# Antibody Fv variants against a Bacteroidota RNA-binding protein

The binder, an antibody Fv, covered a largely helical surface of an RNA-binding protein from an unclassified Bacteroidota, possibly one domain of a larger protein. This surface combined aliphatic side chains and exposed tyrosines with several arginines and a glutamate. All structures and binding effects were evaluated in silico, and none was measured.

Target sequence: MSDELKLKLLLKMMFREMSLDRRFQETKVYGIWESTVGEAVAKRTQNLRVQNGTLYVSVDSSVLRSELQYAKYRLIRLLNSKMRSDAIKDIVFH

Starting design: VH: QVQLVESGGGLIQPGGSLRLSCAASGFDFSIFSMSWVRQAPGKGLEWVSVIYSSGSTYYADSVKGRFTISRDNSKNTLYLQMNSLRAEDTAVYYCARLNKLLGVFLYWGQGTLVTVSS VL: QSALTQPPSASGSPGQSVTISCTGTSSDIGGGNSVSWYQQHPGKAPKLMIYEDSKRPSGVPDRFSGSKSGNTASLTVSGLQAEDEADYYCSSELGEETPVVFGGGTKLTVL

Structure prediction before any mutation:
């Protein structure tokens, strides 16, 4: 097994260990969310959850929800870029 | 529905001052970034200034040092203080809500005319 | 700030297609920055027709389409109708200190 392949396996194992703490992962996602959308929008975000590659976002304003819907695909790219991954495949706003 | 209504335009002599207002309704004003965009008669659109929800402000070079953008979130109102006005500032001034993530203006007011002439 | 370059006018007959170009530089469109298009009827505020190069806001008919290649973005209006007669402005997203730059505008005439 090459050194490159060993490193890739180690990184996958480290990622799995980090996912064992769902609360830790949700805190990390919230920080990335806030840095992406700004503090004002983040304060209006009631809940964030990642499940099976989908980020579920609850916001307390229908106008804000509509505005974020327009930027859905931009948000996916920005969030994944900051996480250095492709973990987010979709966002659902509710 | 989202509504933006500008006011405060008029005729002013060069060197004078005007303050524009934009009354916003139908959305939580404090969490959205806002901008002024102007259009000289018969000419194209020109971005003038932005105020982000963070409170950060920026200006086009043509108005830096003369114009000040501000907002009062308790009154859902955006302002543009225009000082040292010049003939080239003659334009319709639009209030527009910026989607910061996309760099687009989905909602615009109907504009208010500022005429700077002797 | 540099304006994006648009032809000053374009025209077509009802039912035809018209394409309006918008040319920038490596600092905006050529750098991959997203492009938007606005329609403006006389005496009215601009209306967003295209964002993110090719996406349509709700309520904009699918006969309006956008594309981008290299330094140039294009707005195509197919099935041209009388109400499409208006001025059209492209814009490119820039950054925090200057959020956008606009093109000079194109007057579209429906013959």
């Amino acid at each position: 097994m090459s050194d490159e392949l060993k490193l890739k396996l180690l990184l996958k194992m480290m990622f799995r260990e980090m996912s064992l703490d769902r609360r830790f992962q949700e805190t990390k996602v919230y920080g990335i969310w806030e840095s992406t959308v700004g503090e004002a929008v983040a304060k209006r975000t009631q809940n964030l959850r990642v499940q099976n590659g989908t980020l579920y976002v609850s916001v307390d304003s229908s106008v804000l929800r509509s505005e974020l819907q327009y930027a859905k695909y931009r948000l996916i790219r920005l969030l994944n870029s900051k996480m250095r991954s492709d973990a987010i495949k979709d966002i659902v706003f509710h | 529905q989202v509504q933006l209504v500008e006011s405060g335009g008029g005729l002013i002599q060069p060197g004078g001052s005007l303050r524009l207002s934009c009354a916003a309704s139908g959305f939580d004003f404090s969490i959205f970034s806002m901008s002024w965009v102007r259009q000289a008669p018969g000419k194209g659109l020109e971005w003038v200034s932005v105020i982000y929800s963070s409170g950060s402000t920026y200006y086009a070079d043509s108005v830096k040092g003369r114009f000040t953008i501000s907002r009062d979130n308790s009154k859902n109102t955006l302002y543009l203080q225009m000082n040292s006005l010049r003939a080239e500032d003659t334009a319709v001034y639009y209030c527009a809500r910026l989607n910061k993530l996309l760099g687009v203006f989905l909602y615009w007011g109907q504009g208010t005319l500022v005429t700077v002439s002797s | 700030q540099s304006a994006l370059t648009q032809p000053p006018s374009a025209s077509g007959s009802p039912g035809q297609s018209v394409t309006i170009s918008c040319t920038g530089t490596s600092s905006d469109i050529g750098g991959g920055n997203s492009v938007s298009w606005y329609q403006q009827h006389p005496g009215k505020a601009p209306k967003l027709m295209i964002y993110e190069d090719s996406k349509r806001p709700s309520g904009v008919p699918d006969r309006f389409s956008g594309s981008k290649s290299g330094n140039t973005a294009s707005l195509t209006v197919s099935g041209l109708q009388a109400e499409d007669e208006a001025d059209y402005y492209c814009s490119s997203e820039l950054g925090e200190e200057t959020p956008v730059v606009f093109g000079g505008g194109t007057k579209l005439t429906v013959l």

Numbering runs sequentially along each chain. Binder residues are marked VH or VL, and unmarked residues belong to the target.

In the starting model, CDR-H1 covered Ala40, Arg44, Val63 and Leu64, while CDR-H3 engaged Glu67 and lay along Tyr70, Ala71, Arg74 and Leu75. VL packed against Tyr70 and formed salt bridges with Arg74 and Arg77. Each variant was compared with the parent sequence, meaning the best design up to that point.

## VH V104I and VL S58I

VH V104I with VL S58I was predicted to strengthen binding. In CDR-H3, neither VH Val104 nor its replacement touched the target consistently. In CDR-L2, VL Ile58 kept the serine's hydrogen bond to Tyr70, which used the binder's backbone. These contacts did not explain the gain. Both changes entered the parent sequence.

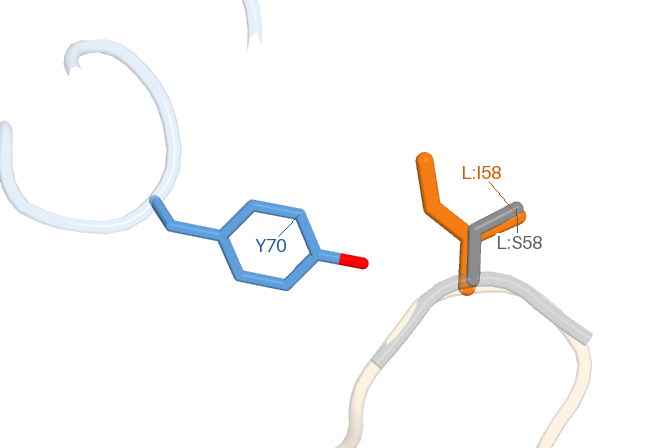
VL S58I beside Tyr70, with the old side chain in gray, the new one in orange and target residues in blue. These views use one predicted model apiece and draw its polar contacts as dashes; only those that persist from model to model count as bonds in the text.

## VH S53K and VH N99S

The variant carrying VH S53K and N99S was predicted to bind far worse, and no reliable pose emerged. VH Asn99 had packed against Glu67 and hydrogen-bonded to both its side chain and backbone, a reach that the shorter serine may have lacked. VH Ser53 had only grazed Ala40, and a lysine there may have been crowded or repelled by nearby Arg44.

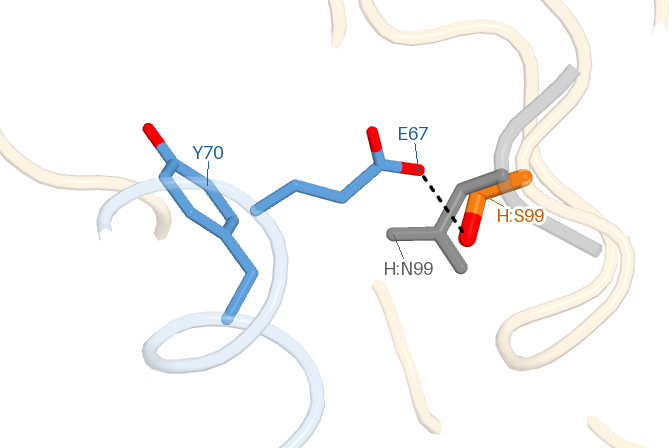
VH N99S with the target's Glu67 and Tyr70.

## VH Y52R and VL I58S

Combining VH Y52R with the reversion VL I58S was expected to reduce affinity. VH position 52, in CDR-H2, made no lasting target contact with either side chain. The restored VL Ser58 lost the backbone hydrogen bond to Tyr70. Isoleucine may have positioned that loop better, although serine had made the same bond in the starting design.

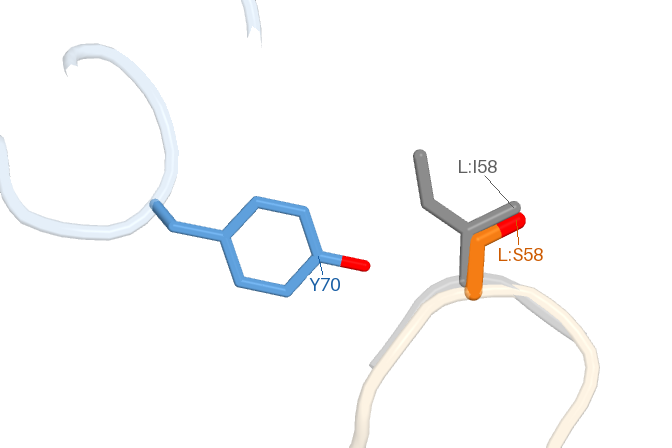
VL I58S next to the target's Tyr70.

## VH L106M and VL Y51L

VH L106M plus VL Y51L underperformed in silico. Both original residues had packed against Tyr70, one from CDR-H3 and the other from the VL framework. VH Met106 maintained that contact, whereas VL Leu51 hardly reached the ring. Losing the broad aromatic face was a plausible cause, though methionine's flexibility could also have contributed.

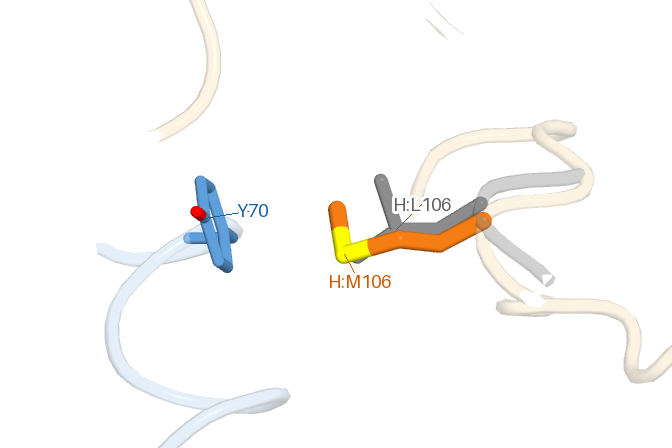
VH L106M alongside the target's Tyr70.

## VH F32T and VH L98Y

Predicted binding weakened sharply with VH F32T and L98Y. VH Phe32 had spanned Val63, Leu64 and Glu67, but the small threonine held none of them. VH Tyr98 lost the leucine's faint touch on Glu67. Although VH Arg97 gained packing against Glu67, VH Asn99 lost its packing and both hydrogen bonds there, suggesting that the disruption spread to neighboring residues.

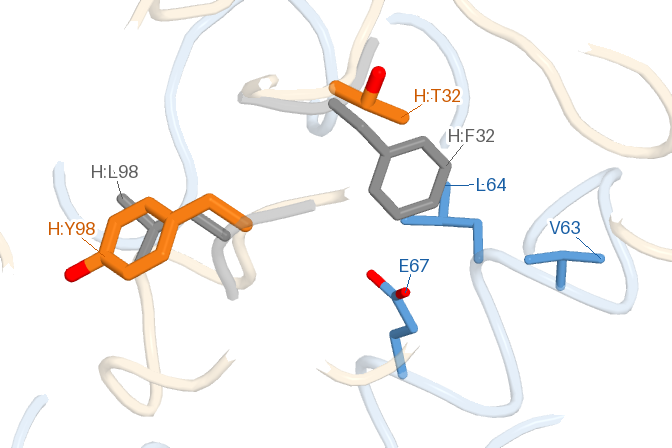
VH F32T and L98Y with the target's Val63, Leu64 and Glu67.

## VH I31N and VH L101M

Together, VH I31N and L101M were expected to reduce affinity greatly, and the model could not place the binder with confidence. VH Ile31 had packed against Ala40, Arg44 and Leu64, and VH Leu101 against Val37, Ala71 and Leu75. Polar asparagine probably suited the first patch poorly, while unbranched methionine may have fitted the second less snugly.

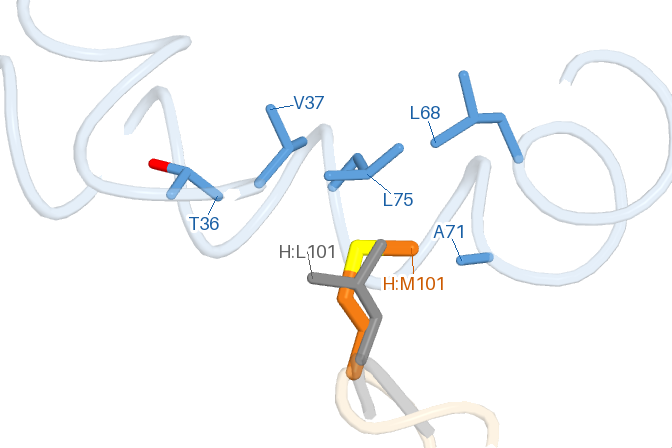
VH L101M, laid onto the earlier design's pose, among Thr36, Val37, Leu68, Ala71 and Leu75.

## VH D28W and VL I58W

VH D28W paired with VL I58W underperformed by a wide margin in silico. VH Asp28, in CDR-H1, had formed a salt bridge with Arg44 and a hydrogen bond with Ser61. Tryptophan packed against Arg44 and Asp60 but made neither polar interaction, while VL Trp58 lost the backbone bond to Tyr70. Added bulk apparently could not replace those bonds.

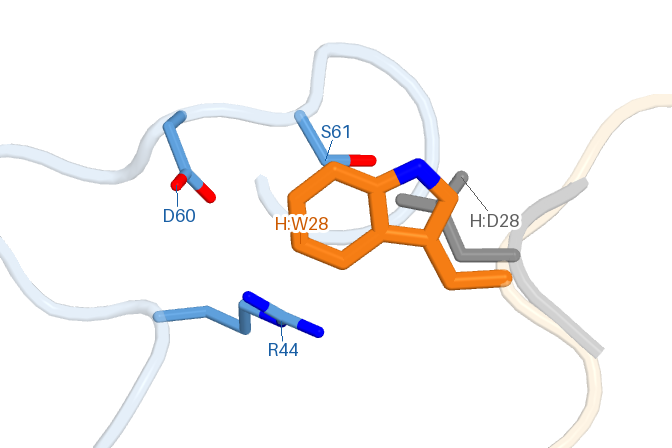
VH D28W near the target's Arg44, Asp60 and Ser61.

## VH L102V and VH G103K

Changing CDR-H3 with VH L102V and G103K was expected to enhance affinity. VH Val102 kept the leucine's packing on Ala71 and Arg74 but gave up Tyr70, which VH Ile104 now reached. Like the glycine before it, VH Lys103 had no persistent target contact. A smaller side chain and a less flexible backbone may have reseated the loop. Both changes were carried into the parent sequence.

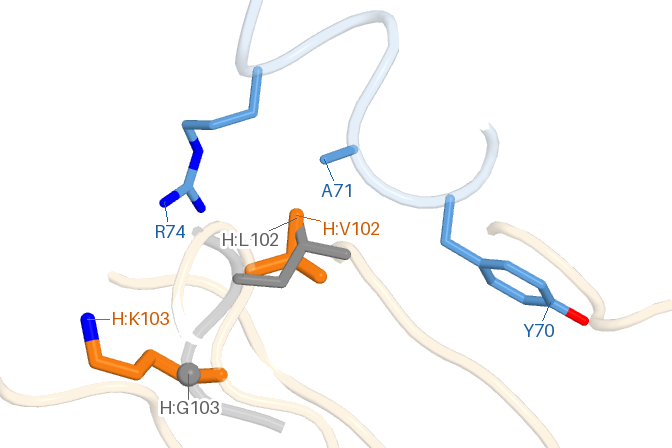
VH L102V and G103K with the target's Tyr70, Ala71 and Arg74.

## VH F27Y and VL Y51E

With VH F27Y and VL Y51E, the Fv was predicted to bind much worse. VH Tyr27 still packed against Val63, and VL Glu51 against Tyr70, so no lost contact accounted for the drop. One possibility was the cost of partly burying a carboxylate where two aromatic rings had met.

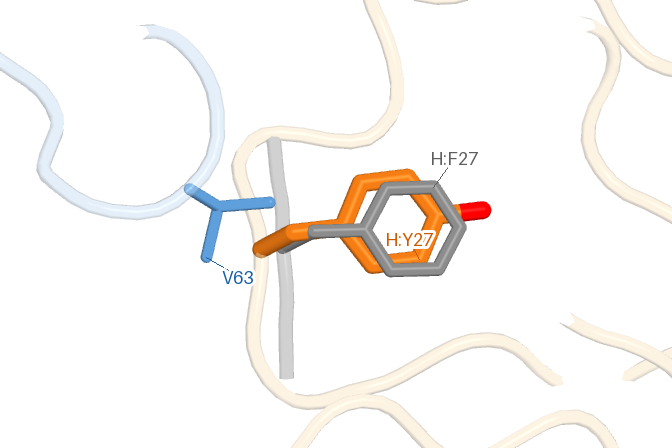
VH F27Y beside the target's Val63.

## VH F27N and VL E93N

VH F27N and VL E93N were jointly predicted to weaken binding. The first removed the ring that packed against Val63, and the second removed CDR-L3's salt bridge to Arg74. VH Asn99 also lost its hydrogen bond to the Glu67 side chain. A regained bond between VH Asp28 and Ser61 apparently did not compensate.

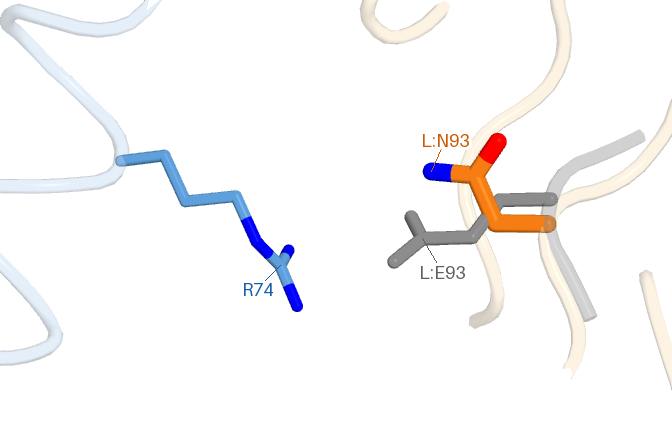
VL E93N near the target's Arg74.

## VH F27Y and VH I31V

The VH F27Y and I31V variant performed about as well as the parent sequence in silico and was not adopted. VH Tyr27 preserved the Val63 contact. VH Val31 held Arg44 and Leu64 but lost Ala40, while VH Asp28 picked up Ser61. This tolerance of F27Y pointed to VL Y51E as the likelier cause of their earlier joint loss.

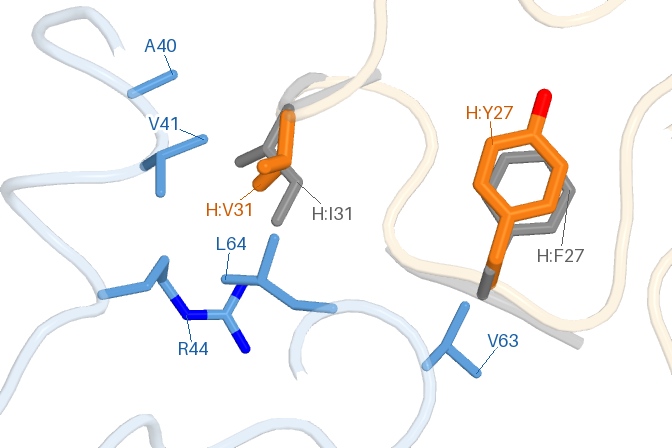
VH I31V and F27Y with the target's Ala40, Val41, Arg44, Val63 and Leu64.

## VH D28N and VH L98S

Expected affinity fell steeply with VH D28N and L98S. Neutral VH Asn28 lost the salt bridge and only brushed Arg44, and VH Ile31 lost that arginine too. VH position 98 stayed in marginal contact with Glu67. Because asparagine nearly matches aspartate in shape, the result suggested that charge mattered, although VH Leu98 may also have supported CDR-H3.

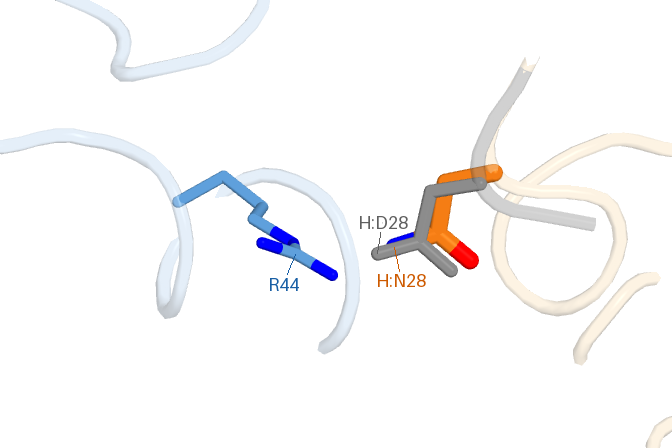
VH D28N facing the target's Arg44.

## VL S34G and VL I58F

VL S34G with VL I58F left predicted binding essentially unchanged. VL position 34, in CDR-L1, only skimmed Arg74 before and after, as VL position 58 did Tyr70. Both had become peripheral in the parent sequence, which probably explained the tolerance. Neither change was kept.

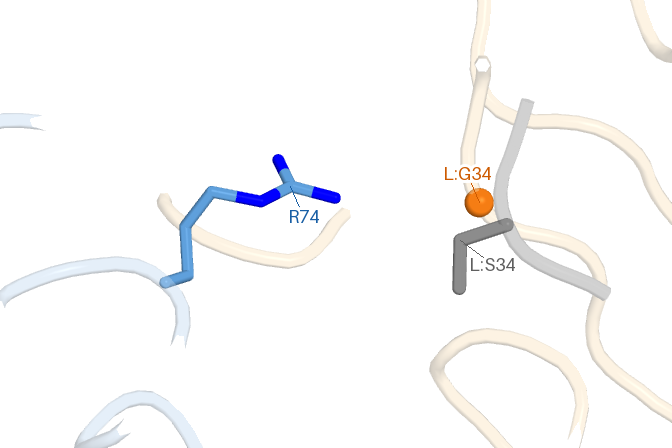
VL S34G next to the target's Arg74.

## VH G26M and VL P57Y

Introducing VH G26M and VL P57Y was predicted to weaken binding substantially. VH position 26 remained at the fringe of Val63, and VL Tyr57 packed against Tyr70 as the proline had. VH Asp28 gained the Ser61 bond, but VH Ile104 lost Tyr70. The larger ring may have displaced it, or replacing glycine and proline may have disturbed the loop backbones.

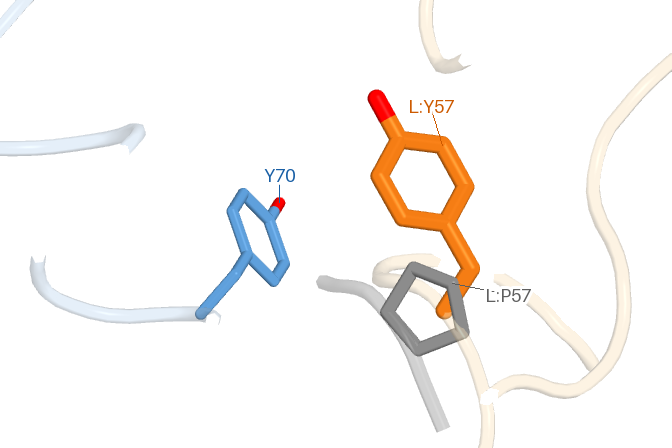
VL P57Y against the target's Tyr70.

## VH L101Q and VL E52D

The pairing of VH L101Q and VL E52D was predicted to bind far worse. VH Gln101 retained Ala71 and the backbone hydrogen bond to Arg74 but lost Val37 and Leu75, consistent with an amide fitting a nonpolar patch poorly. VL Asp52 kept the negative charge, yet, one methylene shorter, it lost the salt bridges to both Arg74 and Arg77.

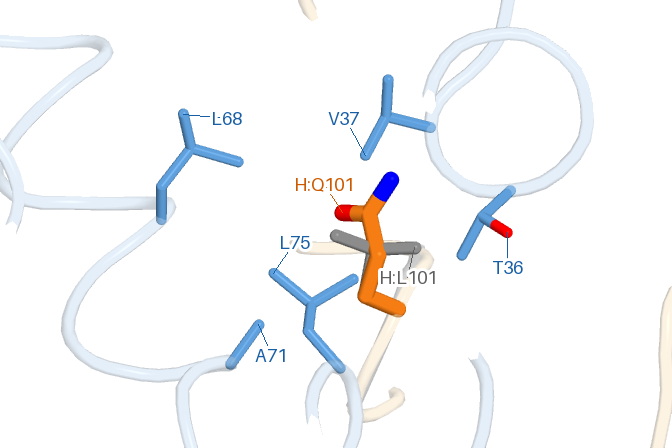
VH L101Q among the target's Thr36, Val37, Leu68, Ala71 and Leu75.

## VH I31Y and VL Y51D

VH I31Y combined with VL Y51D underperformed severely in silico, leaving no trustworthy pose to inspect. Tyrosine may have been too bulky for the space VH Ile31 had filled among Ala40, Arg44 and Leu64. Aspartate replaced the VL ring that had packed against Tyr70 with a short, charged group.

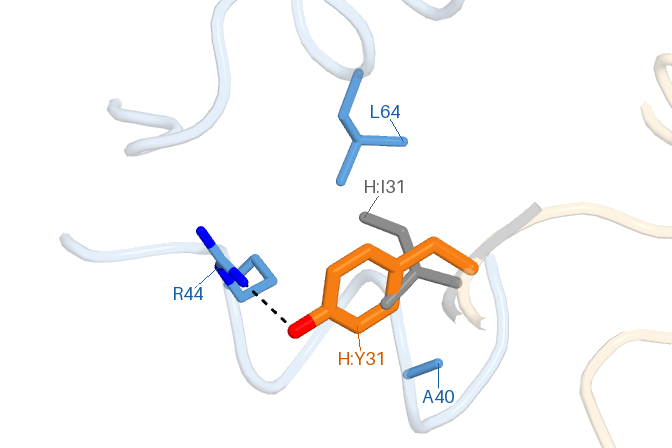
VH I31Y with the target's Ala40, Arg44 and Leu64.

## The final design

The best design carried VH L102V, G103K and V104I together with VL S58I. It was predicted to bind far better than the starting design, with a confidently modelled interface in which VL Lys55 also packed against Tyr73.

Final design: VH: QVQLVESGGGLIQPGGSLRLSCAASGFDFSIFSMSWVRQAPGKGLEWVSVIYSSGSTYYADSVKGRFTISRDNSKNTLYLQMNSLRAEDTAVYYCARLNKLVKIFLYWGQGTLVTVSS VL: QSALTQPPSASGSPGQSVTISCTGTSSDIGGGNSVSWYQQHPGKAPKLMIYEDSKRPIGVPDRFSGSKSGNTASLTVSGLQAEDEADYYCSSELGEETPVVFGGGTKLTVL

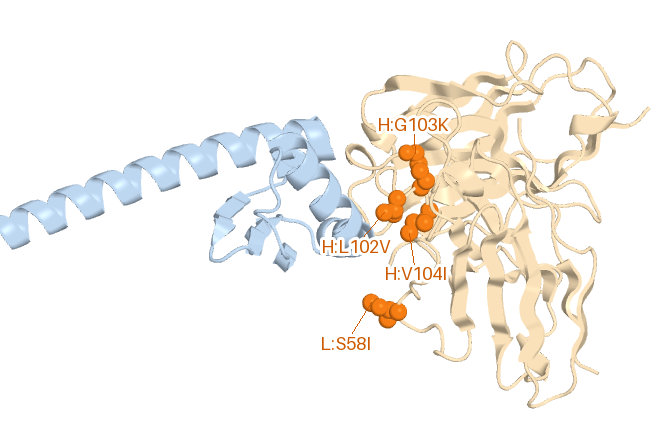
The final complex, with the target in pale blue, the binder in pale orange and side chains that differ from the start as orange spheres.

## What the predictions favored on this target

Because changes came in pairs, preferences at single positions remained inferences. The predictions favored branched hydrophobic residues on the nonpolar patches: isoleucine or valine at VH 31 against Leu64, and VH Leu101 against Val37, Ala71 and Leu75. Val63 suited aromatic rings at VH 27 and 32. Tyr70 was best enclosed by VH Ile104, VH Leu106, VL Tyr51 and VL Pro57, with compact VH Val102 nearby on Ala71.

The charged residues called for complementary partners with sufficient reach: VH Asp28 for Arg44, VL Glu52 for Arg74 and Arg77, and VL Glu93 for Arg74. Glu67 was held by VH Arg97 and the amide of VH Asn99.

The predictions argued against neutralizing or shortening those acids, putting polar side chains on the hydrophobic patches, adding bulk at VH 31 or VL 57, and replacing the ring of VL Tyr51, especially with an acid.